A minibinder against a RelE/StbE family toxin

The surface covered by the binder was a largely helical face of a type II toxin-antitoxin mRNA interferase toxin, of the RelE/StbE family, from Desulfuromonadia. It ran from a basic patch, across a few aliphatic side chains, to a cluster of aspartates beside a strand.

Target sequence: MAWKVEISNIAERQIRKLDRPIQKRILDWLDDRIDGCKDPRHFGEPLKGDRAGLWRYRIGPYRILCELQDGRLVVLALNVGHRREIYSRKIKK

Starting binder, 88 residues: SLARLLEFLEEVKRMNIKTEEDIDRAVKRAARILVEEGLAKSDEADEIVWAMVDIIAKKAGVKDPSYVYFKQVRFLMKARREARERAQ

The binder met this face mainly with its fourth helix, along with its third helix and neighbouring loops. All structures and binding outcomes described here were computed, and none was measured. Each step altered the baseline, meaning the best design up to that point, and was judged against it.

Step 1. D54Y replaced an aspartate in the binder's third helix that formed a salt bridge with target R20. The predicted grip on the target loosened. No reliable pose emerged, plausibly because a bulky, neutral ring could not supply the charge pairing of the carboxylate.

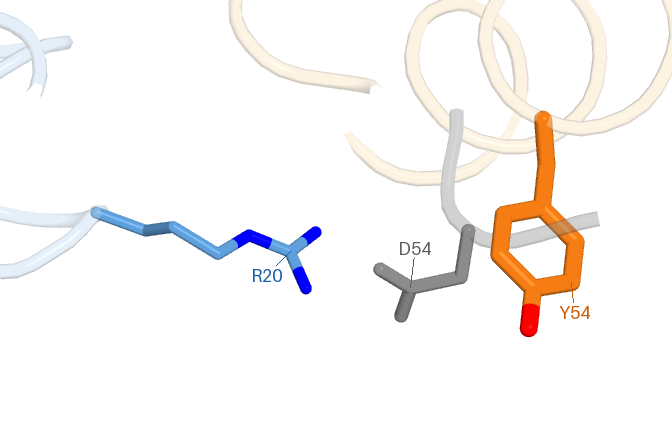
D54Y beside target R20, with the old side chain gray, the new one orange and target residues blue. In every panel, a dashed line is a polar contact in that particular model; the description keeps to bonds found in a majority of the models.

Step 2. P65Y changed a proline at the start of the fourth helix that only grazed target R20. One would have expected this variant to bind more weakly than the baseline. Its placement was uncertain, and so slight a contact explains little; proline may have helped to shape the start of the helix.

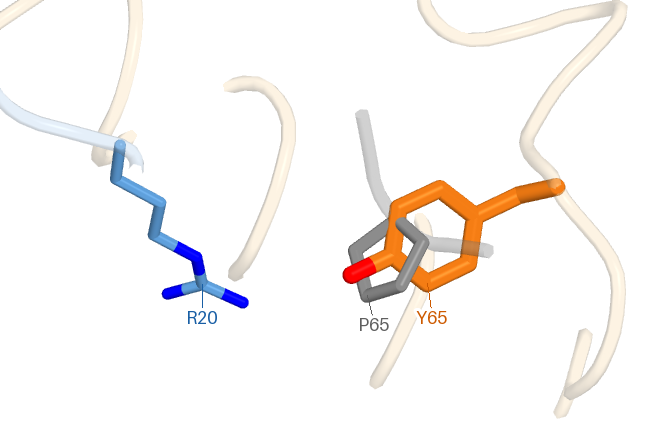
P65Y, overlaid on the baseline pose, with target R20.

Step 3. D46E/Y69D altered two binder residues, in the third and fourth helices respectively, that both lay against target K24. As a result, predicted affinity decreased. The model found no convincing arrangement, although both new side chains could in principle pair with lysine. This step could not separate their effects.

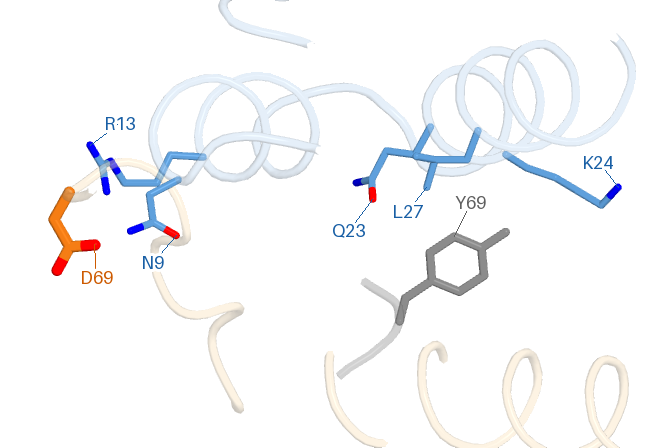
Y69D, overlaid on the baseline pose, with target N9, R13, Q23, K24 and L27.

Step 4. F70N exchanged a fourth-helix phenylalanine that rested on target I7, E12, I15 and L27. The variant was predicted to be a worse binder than the baseline. It had no dependable pose, probably because a small polar amide was a poor cover for this mostly hydrophobic patch.

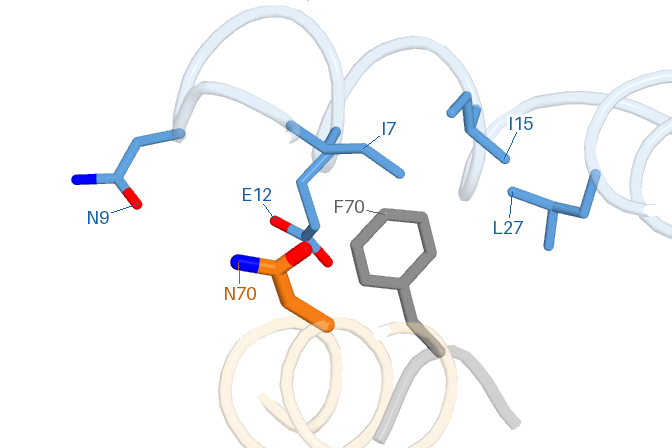
F70N with target I7, N9, E12, I15 and L27.

Step 5. S66T added a methyl group to a serine early in the fourth helix, next to target R16. The modelled grip weakened. The complex could not be placed with confidence; branching may have crowded the site or strained the helix, but the contacts give no firm reason.

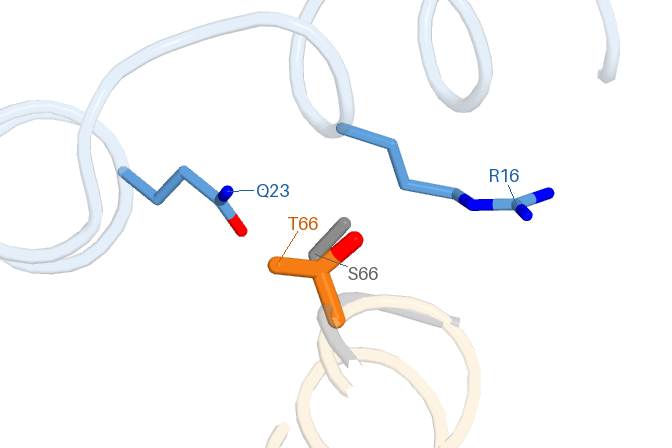
S66T with target R16 and Q23.

Step 6. R80V replaced a fourth-helix arginine that leaned on target D31 and formed a salt bridge with it. Weaker binding was expected of this variant than of the baseline. No trustworthy pose was obtained. Valine lacks the charge and reach of arginine and suits helices less well, any of which could have mattered.

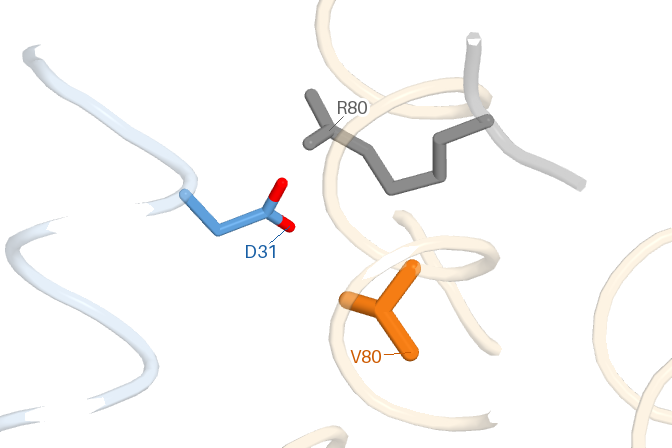
R80V, overlaid on the baseline pose, with target D31.

Step 7. D46E, now alone, lengthened the binder aspartate lying against target K24 by one methylene group. Computed affinity fell. The pose was again unresolved, suggesting that a longer acid fitted poorly here and that this substitution could have sufficed for the result of step 3.

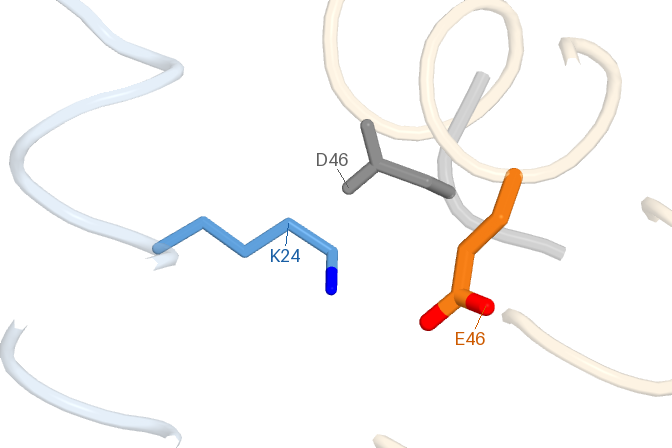
D46E, overlaid on the baseline pose, with target K24.

Step 8. D64I put isoleucine in place of a binder loop aspartate that was paired with target R16. The prediction made this variant a poorer binder than the baseline. It yielded no credible pose, consistent with the cost of exchanging an arginine's charge partner for a hydrocarbon.

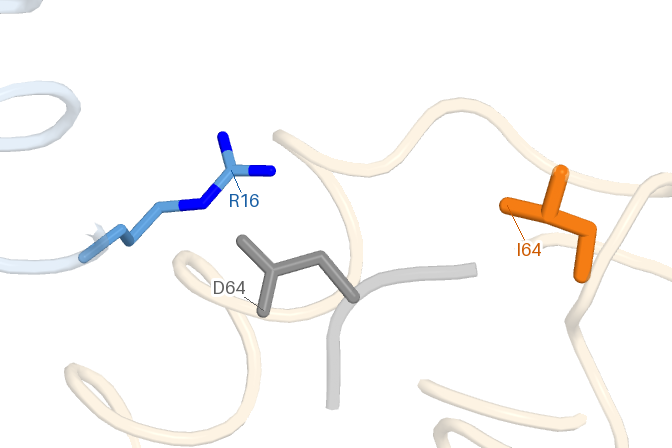
D64I, overlaid on the baseline pose, with target R16.

Step 9. D46N converted the aspartate against target K24 into an amide of similar size. The predicted grip tightened greatly, and the variant became the baseline. N46 still touched K24, while the backbone of binder A40 gained a hydrogen bond to that lysine. Binder W50 reached target Q23 and binder M77 reached target V5, although binder K41 lost its salt bridge to target D31. The contacts do not fully explain why removing an acid beside a lysine helped; a short, neutral side chain may have let the neighbouring loop settle.

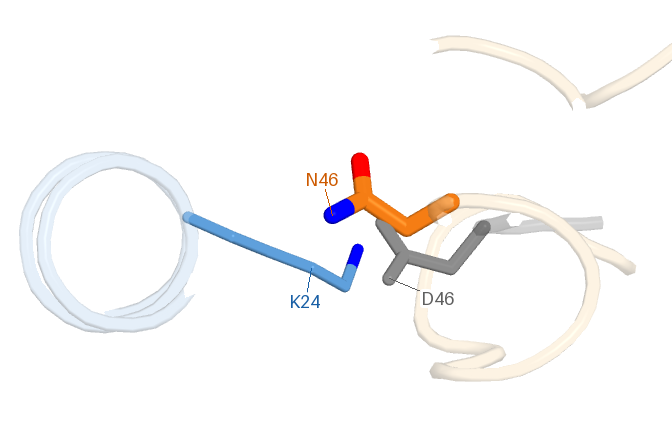
D46N with target K24.

Step 10. K41F replaced a binder loop lysine that now lay against target D32 and formed a salt bridge with it. One would have expected this variant to bind more tightly, and it was carried forward with N46. F41 spread over target K24, L27, D28 and D31, and its backbone took over the hydrogen bond to K24 from A40. Binder D43 gained a salt bridge to K24, while binder R80 lost one to D32. Broad packing by the ring apparently outweighed the lost charge pairs.

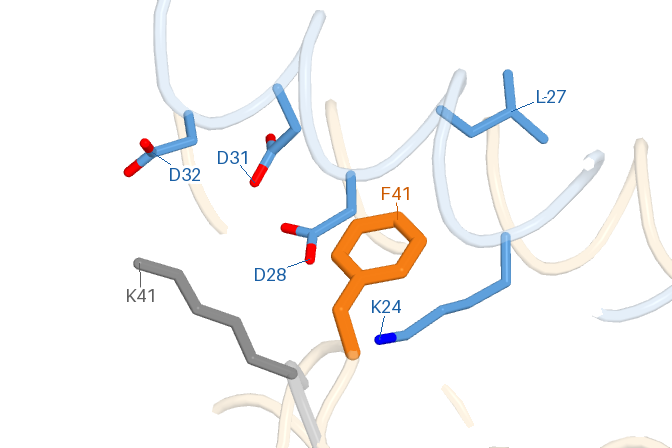
K41F with target K24, L27, D28, D31 and D32.

Step 11. F70H/R81K changed two fourth-helix residues. F70 covered target I7, E12, I15, R16 and L27, while R81 formed a salt bridge with target D35 and lay against the like-charged K4. Predicted affinity decreased sharply. No pose was well supported. Histidine's polarity may have suited the patch badly, or lysine may have been an inadequate stand-in for arginine; neither was tested alone.

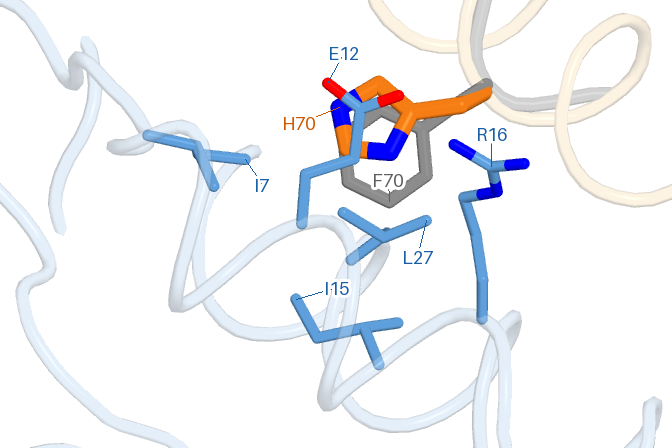
F70H, overlaid on the baseline pose, with target I7, E12, I15, R16 and L27.

Step 12. M77R placed a charge in the fourth helix where methionine touched target V5, D31 and D35. The variant was modelled as about as good a binder as the baseline, which was retained. R77 formed a salt bridge with D31 and still touched D35, and binder R80 and R81 gained hydrogen bonds to the target backbone. However, R77 left V5, and binder F41 slid from target K24 and L27 toward D32. The polar gains seem to have been offset by lost packing.

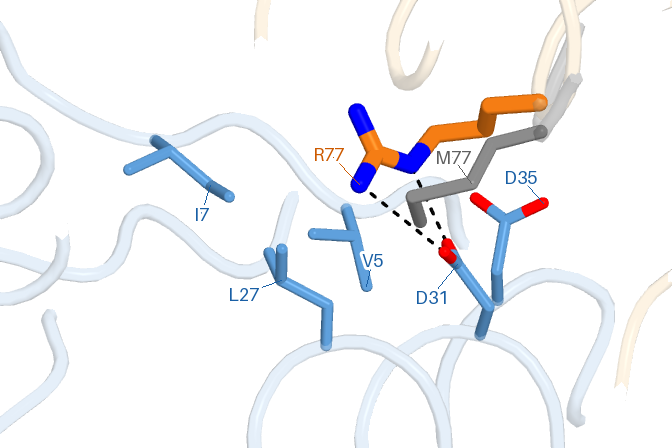
M77R with target V5, I7, L27, D31 and D35.

Step 13. F41T removed the binder loop's ring from target K24, L27, D28 and D31. The computed grip loosened greatly. No reliable pose remained. Threonine offered neither the breadth of phenylalanine nor the charge of the original lysine, and was probably too small to span this surface.

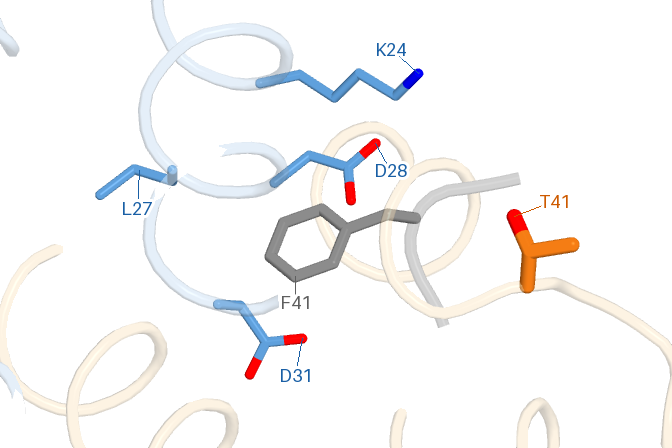
F41T, overlaid on the baseline pose, with target K24, L27, D28 and D31.

Step 14. F70I/R74L replaced the binder's phenylalanine on the hydrophobic patch and a fourth-helix arginine that bonded to target E12 and the backbone of I7. This variant was expected to bind about as tightly as the baseline, and was not adopted. I70 kept E12, I15 and R16 but gave up I7 and L27. L74 covered I7, while binder Y69 gained contact with target Q23 and K24, and binder M77 with target L30. Redistributed packing may have compensated for the missing ring and polar bonds.

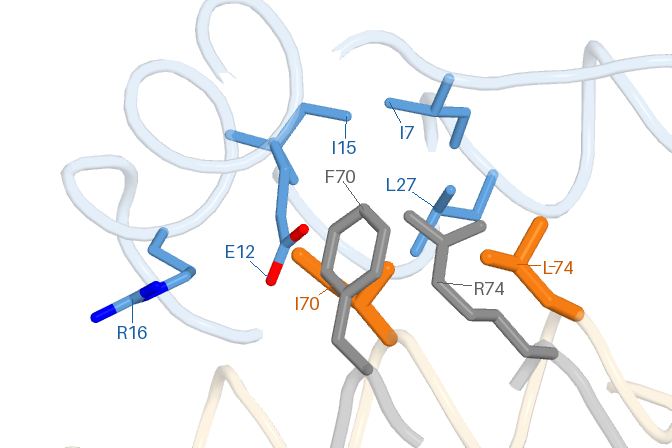
F70I/R74L with target I7, E12, I15, R16 and L27.

Step 15. R81M removed the charge from the binder arginine lying between target K4 and D35. As a result, modelled affinity dropped steeply. M81 touched K4, D35 and G36 but could form no salt bridge, and binder F41 lost its hold on target K24 and L27. Pairing with D35 evidently mattered more than relief from repulsion by K4.

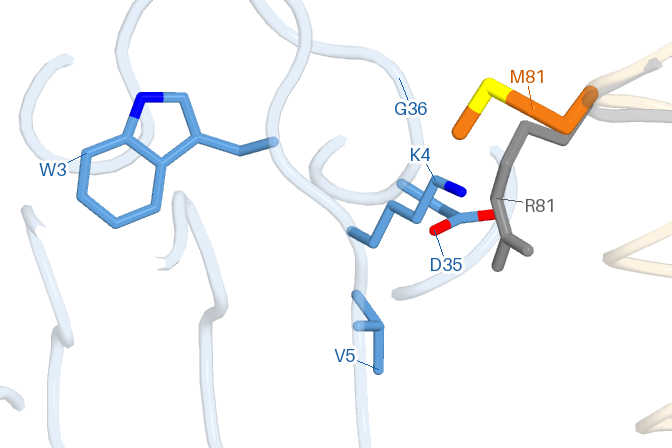
R81M with target W3, K4, V5, D35 and G36.

Step 16. M77R/R81V changed both the binder methionine over target V5, D31 and D35 and the arginine paired with D35. The variant was predicted to be a far worse binder than the baseline. R77 bridged to D31, but V81 scarcely reached D35, and binder F41 again withdrew from target K24 and L27. Since M77R alone had made little difference, R81V was the likelier cause.

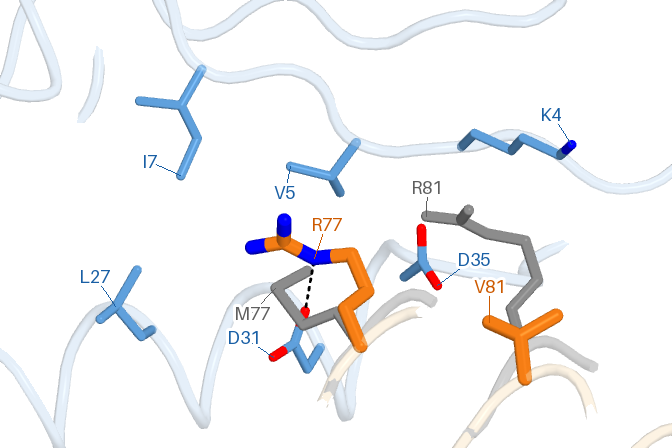
M77R/R81V with target K4, V5, I7, L27, D31 and D35.

Step 17. V73R/M77R introduced arginines on successive turns of the fourth helix, where valine touched target L27 and methionine touched V5, D31 and D35. The predicted grip tightened, and both substitutions entered the baseline. R73 kept the L27 contact and formed salt bridges with D28 and D31; R77 kept methionine's contacts and also paired with D31. Binder R80 and R81 gained hydrogen bonds to the target backbone, whereas R74 lost one and F41 lost some packing. Comparison with step 12 points to V73R, at least alongside R77, probably because its stem covered the leucine while its tip reached the acids.

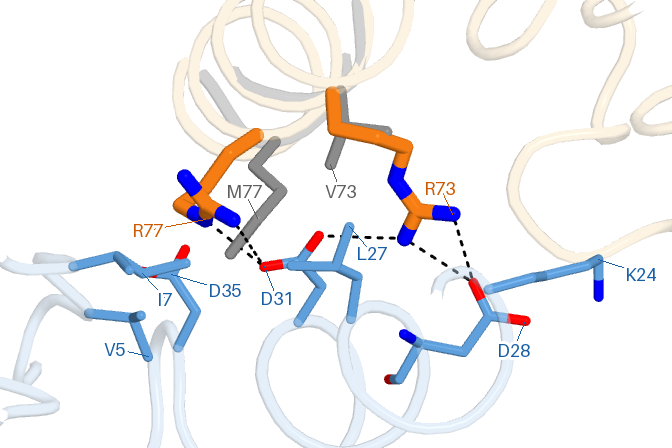
V73R/M77R with target V5, I7, K24, L27, D28, D31 and D35.

Step 18. R80L replaced the binder arginine that now donated a hydrogen bond to the backbone of target D31. One would have expected about equally tight binding, and the baseline stood. L80 only brushed D31. Unlike in step 6, R73 and R77 already paired with that aspartate, which may have made R80 dispensable, although leucine is also kinder to helices than valine.

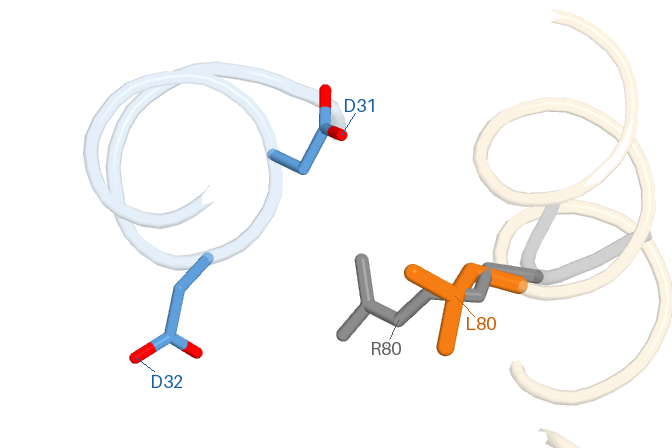
R80L with target D31 and D32.

The best design was that of step 17, carrying K41F/D46N/V73R/M77R. It was predicted to bind far better than the starting design, with a confidently modelled interface.

Final binder: SLARLLEFLEEVKRMNIKTEEDIDRAVKRAARILVEEGLAFSDEANEIVWAMVDIIAKKAGVKDPSYVYFKQRRFLRKARREARERAQ

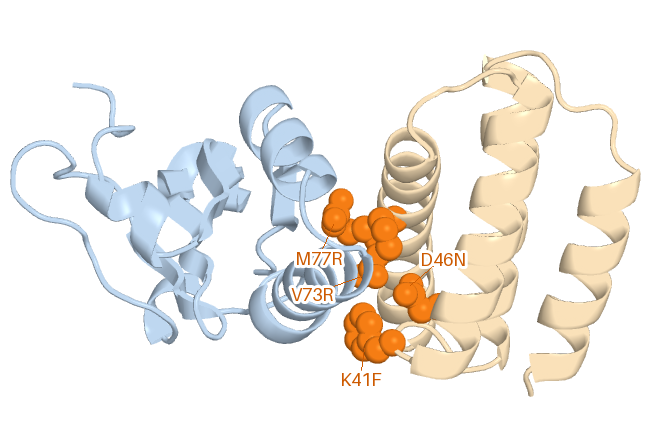
The final complex, with the target pale blue, the binder pale orange and side chains that differ from the start as orange spheres.

For this target, the predictions favored a binder that matched charge at both ends of the site and covered the hydrophobic residues between them. At the basic end, they favored keeping binder D54 and D64 opposite target R20 and R16, along with P65 and S66. At the acidic end, they favored arginines at binder positions 73 and 77 together, facing target D28 and D31, and above all R81 opposite target D35. Position 80 tolerated leucine once the other arginines were present.

Between the ends, the predictions favored a hydrophobic side chain at binder position 70, either phenylalanine or isoleucine accompanied by L74. They also favored a broad ring at position 41 and the short, neutral N46 beside target K24. They disfavored polar replacements at 70, threonine at 41, uncharged residues at 81, and an acid at 46, however attractive the neighbouring lysine made it appear.